# Nanobody substitutions against a Natrinema salaciae protein

The target is the halobacterial output domain-containing protein of Natrinema salaciae.

Target sequence: MGGGSMTDRNSSTAYDLLCDISDRERCDIVDLPPLYRTLDPDALDSLTESDGVRIDFSYLGYDVTVDSDEIRIEPSQPH

Starting nanobody, numbered sequentially: QVQLQESGGGLVQAGGSLRLSCAASGRTFRLYDIGWFRQAPGKEREFVATVFRNGTVKVYADFVKGRFTLSRDNAKNMVYLQMNSLKPEDTAVYYCGAIRNAYGNVPTLDYDYWGQGTQVTVSS

The predicted pose of the binder on its target:
Amino acid sequence: MGGGSMTDRNSSTAYDLLCDISDRERCDIVDLPPLYRTLDPDALDSLTESDGVRIDFSYLGYDVTVDSDEIRIEPSQPH
Amino acid sequence: QVQLQESGGGLVQAGGSLRLSCAASGRTFRLYDIGWFRQAPGKEREFVATVFRNGTVKVYADFVKGRFTLSRDNAKNMVYLQMNSLKPEDTAVYYCGAIRNAYGNVPTLDYDYWGQGTQVTVSS
Repeated sequence: MGGGSMTDRNSSTAYDLLCDISDRERCDIVDLPPLYRTLDPDALDSLTESDGVRIDFSYLGYDVTVDSDEIRIEPSQPH
Repeated sequence: QVQLQESGGGLVQAGGSLRLSCAASGRTFRLYDIGWFRQAPGKEREFVATVFRNGTVKVYADFVKGRFTLSRDNAKNMVYLQMNSLKPEDTAVYYCGAIRNAYGNVPTLDYDYWGQGTQVTVSS
């Protein structure tokens, strides 16, 4: 497979999310607030493996939407 | 333990909106994830949406397609389901349920406590 420790389709949804957000924040994943305080990473992975659900949540000032096809990340709108 | 009471159901025309409420009593409401399910005549109860106890994580069934929005107010022991763009196929009795830890099993019927249901009828 291509590259490092977390490759293509075998990476978890939770890990892919954290990678994307760490890039946006210009930091390493270990510097991010623990995802489990928002949502158990294993629960996120389990739910996205099931067809037929969509998960919405907020994490580190982003609005995150996840389903079986994609992870969508947008900065949260101010009030 | 937790006791649940739904309200807000009624008759509405297609394209209309309703807001369902799930009022909870009990000392540990804030420890439960709260889900909405529905059951039409002759069909099995099906998952609609769940909000986790932190109030920020929401899981929706695909058929919702952005039409329904969950919110949660732990200070008032309330969960709300805002239903917009209603269709006749949304006609059902809507139930709220409480589960200690939904984890990856949000769509299942393994919830610990259930309300009595509120009827939603959408006319064409």

All structures and binding effects described here are computed predictions, not measurements.

## Trial 1

Problem: Do p.Val57Phe and p.Gly104Tyr leave the target bound more firmly in the prediction?

Solution: No, far less firmly. Binder Val57, in CDR2, nestles against target Thr38, Leu39 and Phe57, while Gly104, in CDR3, grazes target Ala43, Ser46 and Leu47. The variant has no reliable placement. Either new ring could crowd the interface. The starting design remains the parent sequence.

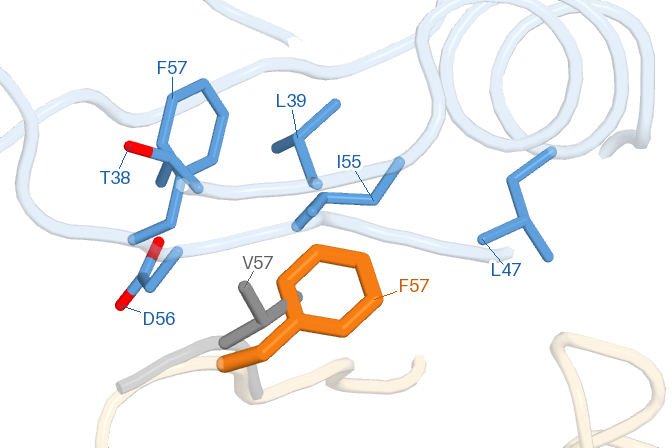
Substitution p.Val57Phe, with the old side chain gray, the new one orange, and target residues including Thr38, Leu39 and Phe57 blue. Only one of the repeated predictions is pictured each time, with dashes for its possible hydrogen bonds; some don't hold up in repeat predictions, and the text doesn't count them.

## Trial 2

Problem: Weaker or stronger: predicted binding with p.Asn54Arg?

Solution: Much weaker. Binder Asn54, in CDR2, hydrogen-bonds to the backbone of target Thr38. With arginine, no dependable complex emerges, perhaps because its side chain is too long to reproduce that bond. Asn54 stays.

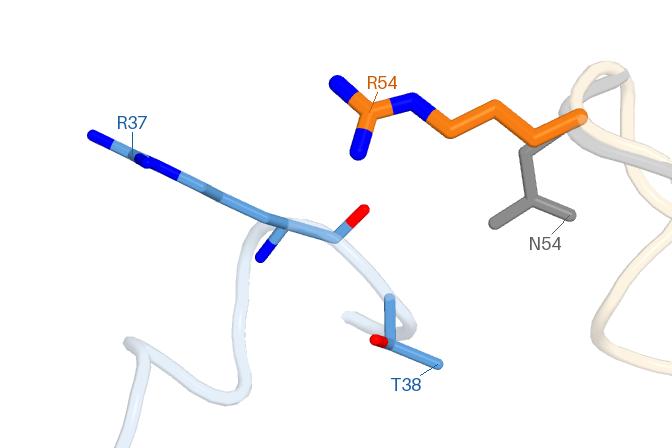
Substitution p.Asn54Arg, overlaid on the parent's pose, with target Arg37 and Thr38.

## Trial 3

Problem: Is modelled complex formation favoured or disfavoured by p.Phe52Trp?

Solution: Disfavoured. Binder Phe52, in CDR2, rests against target Leu39, a hydrophobic loop residue. The variant's position is uncertain, but the larger indole may fit this spot poorly. Phe52 is retained.

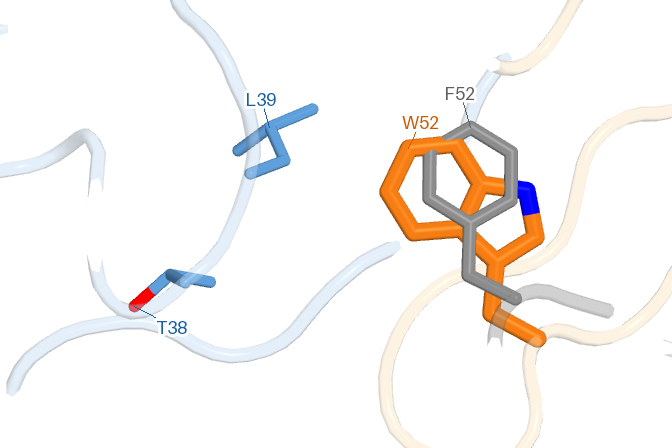
Substitution p.Phe52Trp with target Thr38 and Leu39.

## Trial 4

Problem: Are p.Asn54Ile and p.Pro107Ala predicted to favour binding or disfavour it?

Solution: They disfavour it and are dropped. Isoleucine cannot make binder Asn54's side-chain hydrogen bond to target Thr38. Alanine may loosen CDR3, where Pro107 brushes target Leu47 and Val53. No convincing arrangement is found, and the two effects cannot be separated.

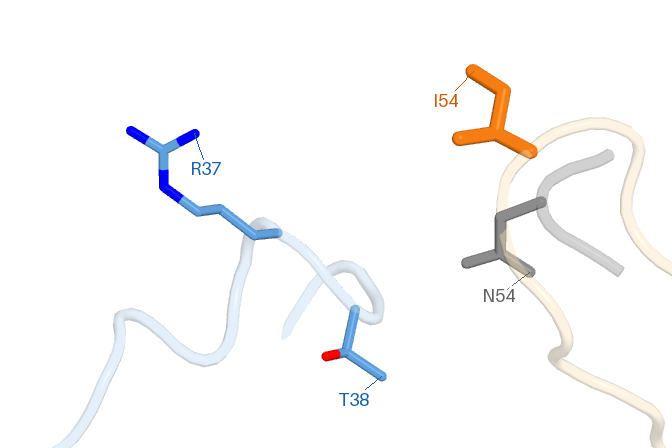
Substitution p.Asn54Ile with target Arg37 and Thr38.

## Trial 5

Problem: Would you expect a firmer hold on the target with p.Asn54Leu and p.Thr56Met?

Solution: No, the predicted hold is looser, so the parent sequence stands. Leucine again removes the polar group bonding to target Thr38. Binder Thr56, in CDR2, only skims target Thr38, Asp56, Phe57 and Ser58. With the variant's placement unresolved, methionine's contribution is unknown.

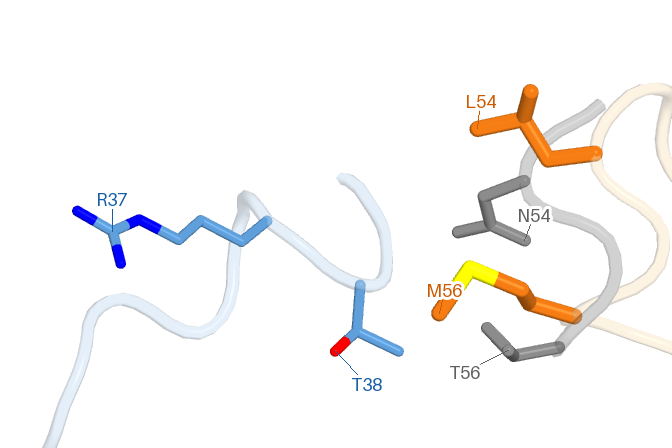
Substitutions p.Asn54Leu and p.Thr56Met with target Arg37 and Thr38.

## Trial 6

Problem: Weaker or stronger: the modelled binder with p.Val57Phe and p.Lys58Ile?

Solution: Much weaker, and neither is kept. Binder Lys58 pairs backbone to backbone with target Asp56, a bond isoleucine could in principle preserve. Both variants carrying p.Val57Phe lack a credible bound arrangement, which suggests crowding around target Thr38, Leu39 and Phe57, although neither isolates it.

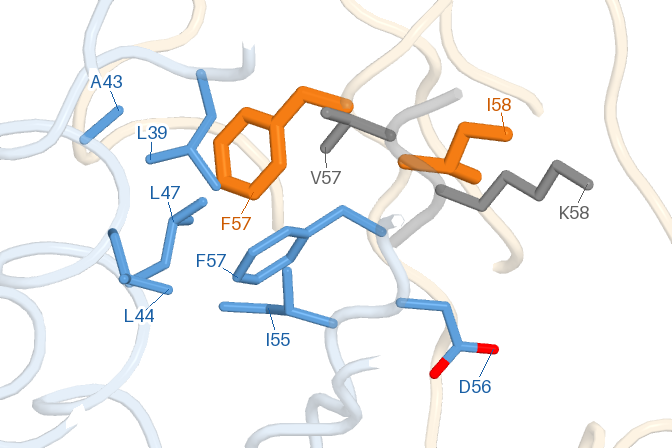
Substitutions p.Val57Phe and p.Lys58Ile with target Leu39, Ile55, Asp56 and Phe57.

## Trial 7

Problem: Is predicted complex formation favoured or disfavoured by p.Thr56Val and p.Tyr103Ser?

Solution: Favoured, and both enter the parent sequence. Binder Val56 sits against target Phe57 and Ser58, which threonine only skimmed. Exchanging a hydroxyl for a methyl plausibly suits that aromatic neighbour. In CDR3, Ser103 gives up tyrosine's packing against target Asp40 and Ala43, merely grazing Ala43 and Leu47. Either substitution could supply the gain.

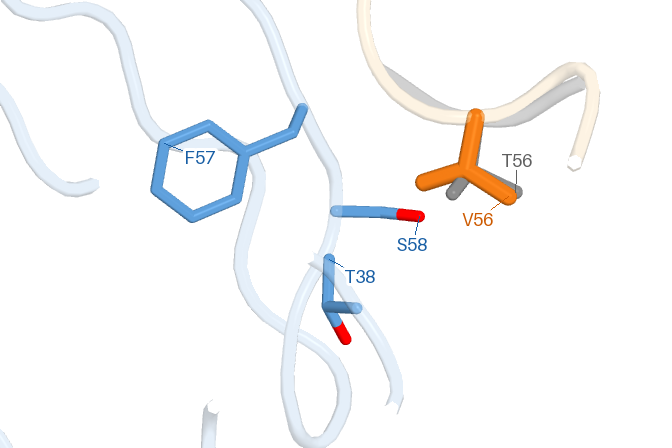
Substitution p.Thr56Val with target Thr38, Phe57 and Ser58.

## Trial 8

Problem: Does p.Gly104Val favour computed binding or disfavour it?

Solution: It strongly disfavours it. Binder Gly104 lies lightly against target Ala43, Ser46 and Leu47, and valine leaves no trustworthy fit. There may be little room beside this helix, or CDR3 may need glycine's backbone freedom. Glycine stays.

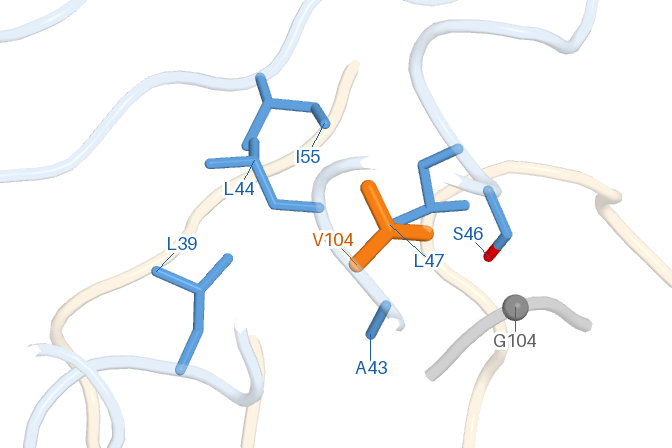
Substitution p.Gly104Val, overlaid on the parent's pose, with target Ala43, Ser46 and Leu47.

## Trial 9

Problem: With p.Val56His and p.Val59Glu, is the target predicted to be held more firmly than by the parent sequence?

Solution: No, far less firmly, and both are discarded. Binder Val56 meets target Phe57 and Ser58, while Val59, also in CDR2, meets target Val53 and Ile55. The variant cannot be placed reliably. Burying a charge against that hydrophobic pair is probably costly, though histidine may contribute.

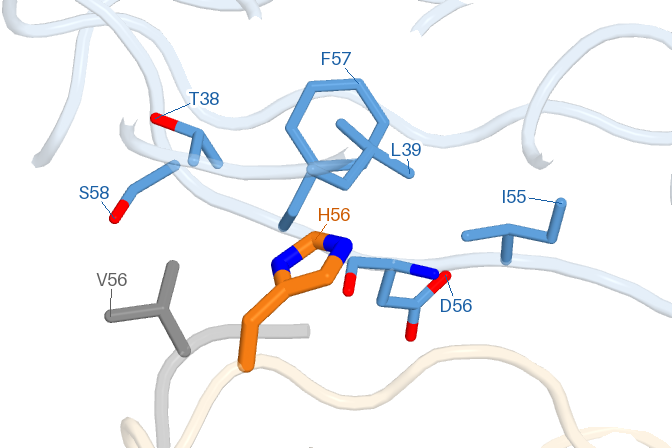
Substitution p.Val56His, overlaid on the parent's pose, with target Thr38, Phe57 and Ser58.

## Trial 10

Problem: Weaker or stronger: predicted binding with p.Ala102Ser and p.Pro107Ile?

Solution: Stronger, and both CDR3 substitutions carry forward. Binder Ile107 leans on target Asp51, whereas proline only brushed Leu47 and Val53. Binder residue 102 makes no lasting contact in either form. The added packing or a changed loop shape may help, but neither substitution is tested alone.

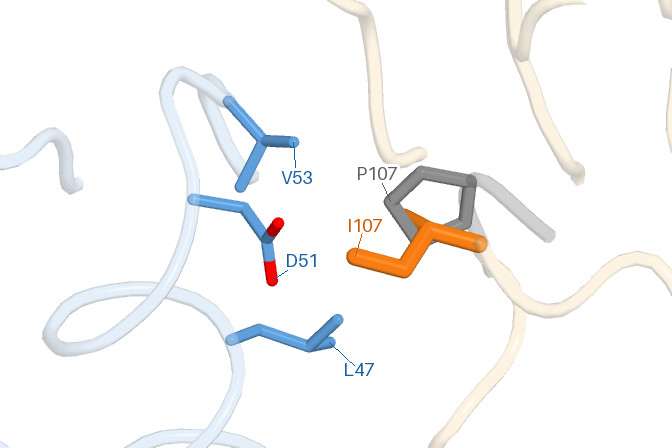
Substitution p.Pro107Ile with target Leu47, Asp51 and Val53.

## Trial 11

Problem: Is modelled complex formation favoured or disfavoured by p.Val59Thr and p.Gly104Ser?

Solution: Heavily disfavoured, so the parent sequence is unchanged. Threonine would bring a hydroxyl to hydrophobic target Val53 and Ile55, and serine would add a side chain beside target Ala43 and Leu47. Either could explain why no clear binding mode appears.

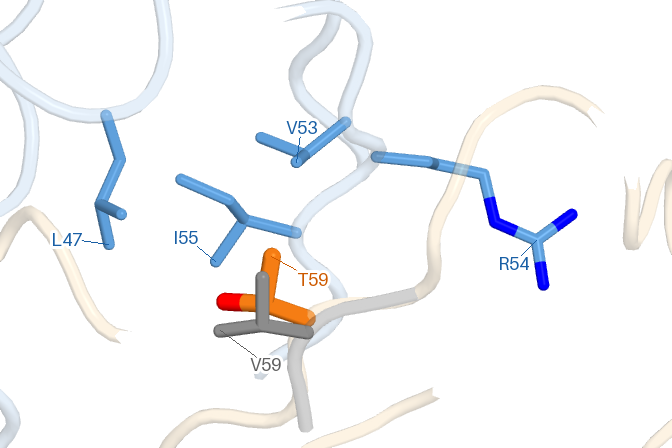
Substitution p.Val59Thr, overlaid on the parent's pose, with target Val53 and Ile55.

## Trial 12

Problem: Do p.Phe52Met and p.Val56His favour predicted binding or disfavour it?

Solution: They disfavour it and are set aside. Binder Met52 still contacts target Leu39, but without a rigid ring. Binder His56 trades valine's packing against target Phe57 and Ser58 for a hydrogen bond between its backbone and that of Ser58. That bond apparently fails to offset poorer packing at one or both positions.

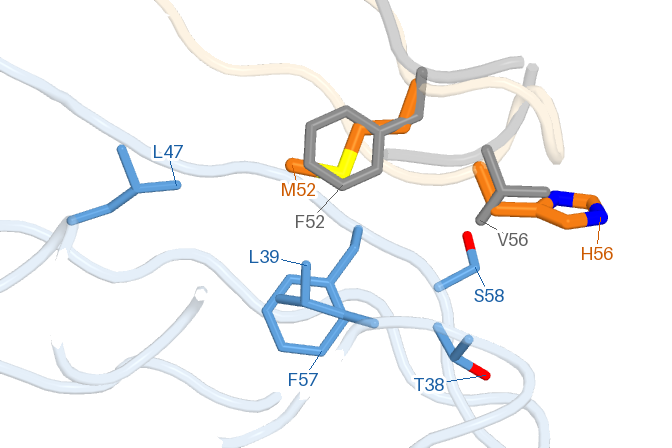
Substitutions p.Phe52Met and p.Val56His with target Leu39, Phe57 and Ser58.

## Trial 13

Problem: Do p.Val57Ala and p.Ser103Tyr give a firmer modelled grip than the parent sequence has?

Solution: No, a looser one, and neither is adopted. Binder Ala57 keeps target Leu39 but loses Thr38 and Phe57. The restored Tyr103 finds no stable partner, where serine grazed target Ala43. Although binder Tyr60 gains packing against target Asp56, the space left by alanine may matter more.

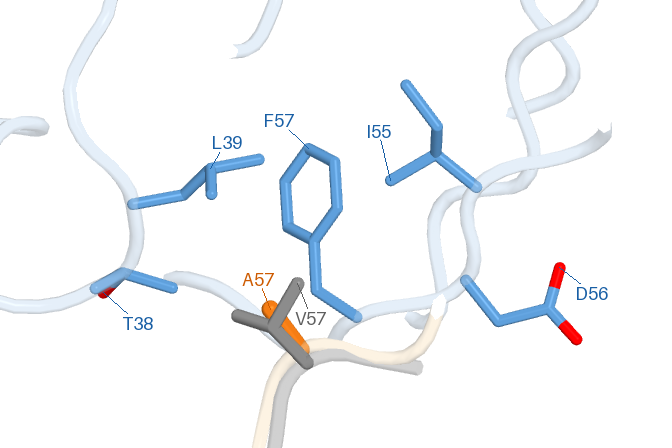
Substitution p.Val57Ala with target Thr38, Leu39 and Phe57.

## Trial 14

Problem: Weaker or stronger: computed binding with p.Val59Leu?

Solution: Much weaker, so valine stays. Binder Leu59 retains target Val53 and Ile55 and also reaches Leu47, so the contacts do not explain the loss. One possibility is that the longer side chain strains the neighbouring backbone pairing.

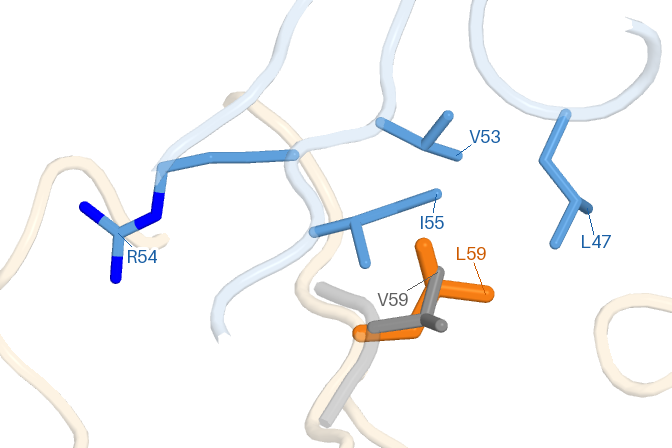
Substitution p.Val59Leu with target Leu47, Val53 and Ile55.

## Trial 15

Problem: Is predicted complex formation favoured or disfavoured by p.Val56Ile?

Solution: Favoured, and Ile56 joins the parent sequence. It keeps valine's packing against target Phe57 but not Ser58, so no new partner accounts for the gain. Isoleucine preserves beta branching, and its extra carbon may cover the aromatic ring better.

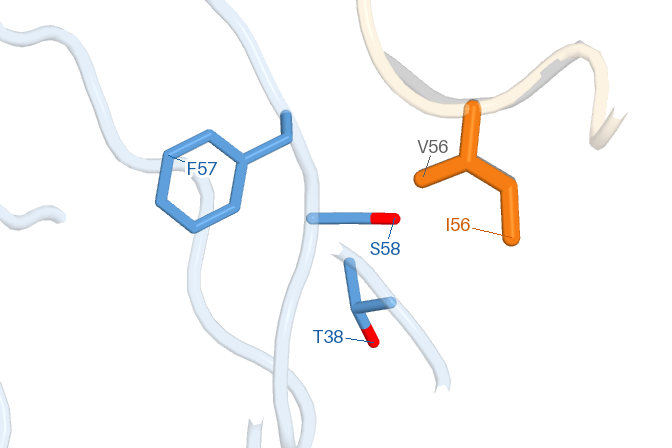
Substitution p.Val56Ile with target Thr38, Phe57 and Ser58.

## Trial 16

Problem: Are p.Ile56Val and p.Thr108Pro expected to favour binding or disfavour it?

Solution: They disfavour it and are not kept. Binder Val56 still meets target Phe57, and CDR3 position 108 has no persistent contact before or after. Elsewhere, binder Phe47 gains packing against target Val53, and binder Phe52 and Val106 against target Leu47, so contacts alone do not explain the decline. Undoing the previous gain is a likely cause, while proline's own effect is unknown.

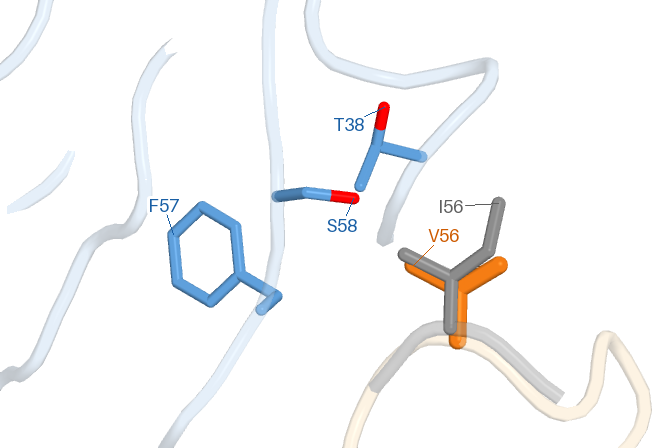
Substitution p.Ile56Val with target Thr38, Phe57 and Ser58.

## What the predictions favour

The best design comes from trial 15 and is predicted to bind far better than the start. It carries p.Thr56Ile, p.Ala102Ser, p.Tyr103Ser and p.Pro107Ile.

Final sequence: QVQLQESGGGLVQAGGSLRLSCAASGRTFRLYDIGWFRQAPGKEREFVATVFRNGIVKVYADFVKGRFTLSRDNAKNMVYLQMNSLKPEDTAVYYCGAIRNSSGNVITLDYDYWGQGTQVTVSS

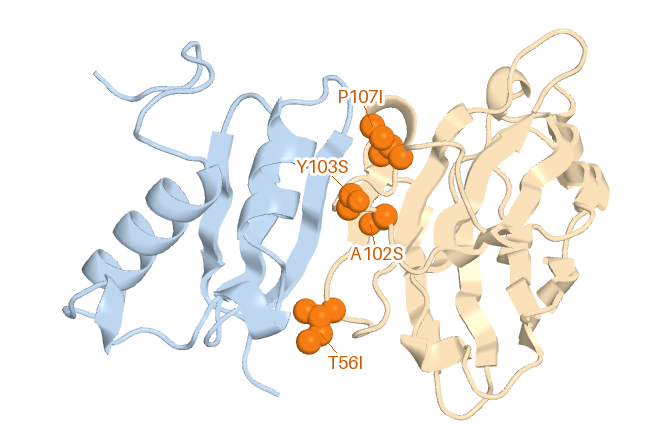
The final complex, with the target pale blue, the binder pale orange and side chains differing from the start as orange spheres.

CDR2 and the adjoining framework carry the modelled interface. Binder Lys58, Tyr60 and Asp62 pair through their backbones with target Asp56, Arg54 and Gly52, respectively, along a strand and its adjacent loop.

Around this pairing, the predictions favour closely sized binder side chains: Phe52 against target Leu39, polar Asn54 bonding to target Thr38, and hydrophobic, beta-branched Ile56 against target Phe57. Valine suits both position 57, facing target Thr38, Leu39 and Phe57, and position 59, facing target Val53 and Ile55. CDR3 makes little steady contact, yet does best with Gly104 retained and with Ser102, Ser103 and Ile107, whose individual effects are unresolved.

Single substitutions argue against Trp52, Arg54, Leu59 and Val104 in the binder. Paired substitutions suggest also avoiding hydrophobic residues at 54, histidine at 56, larger or smaller residues at 57, and polarity or charge at 59.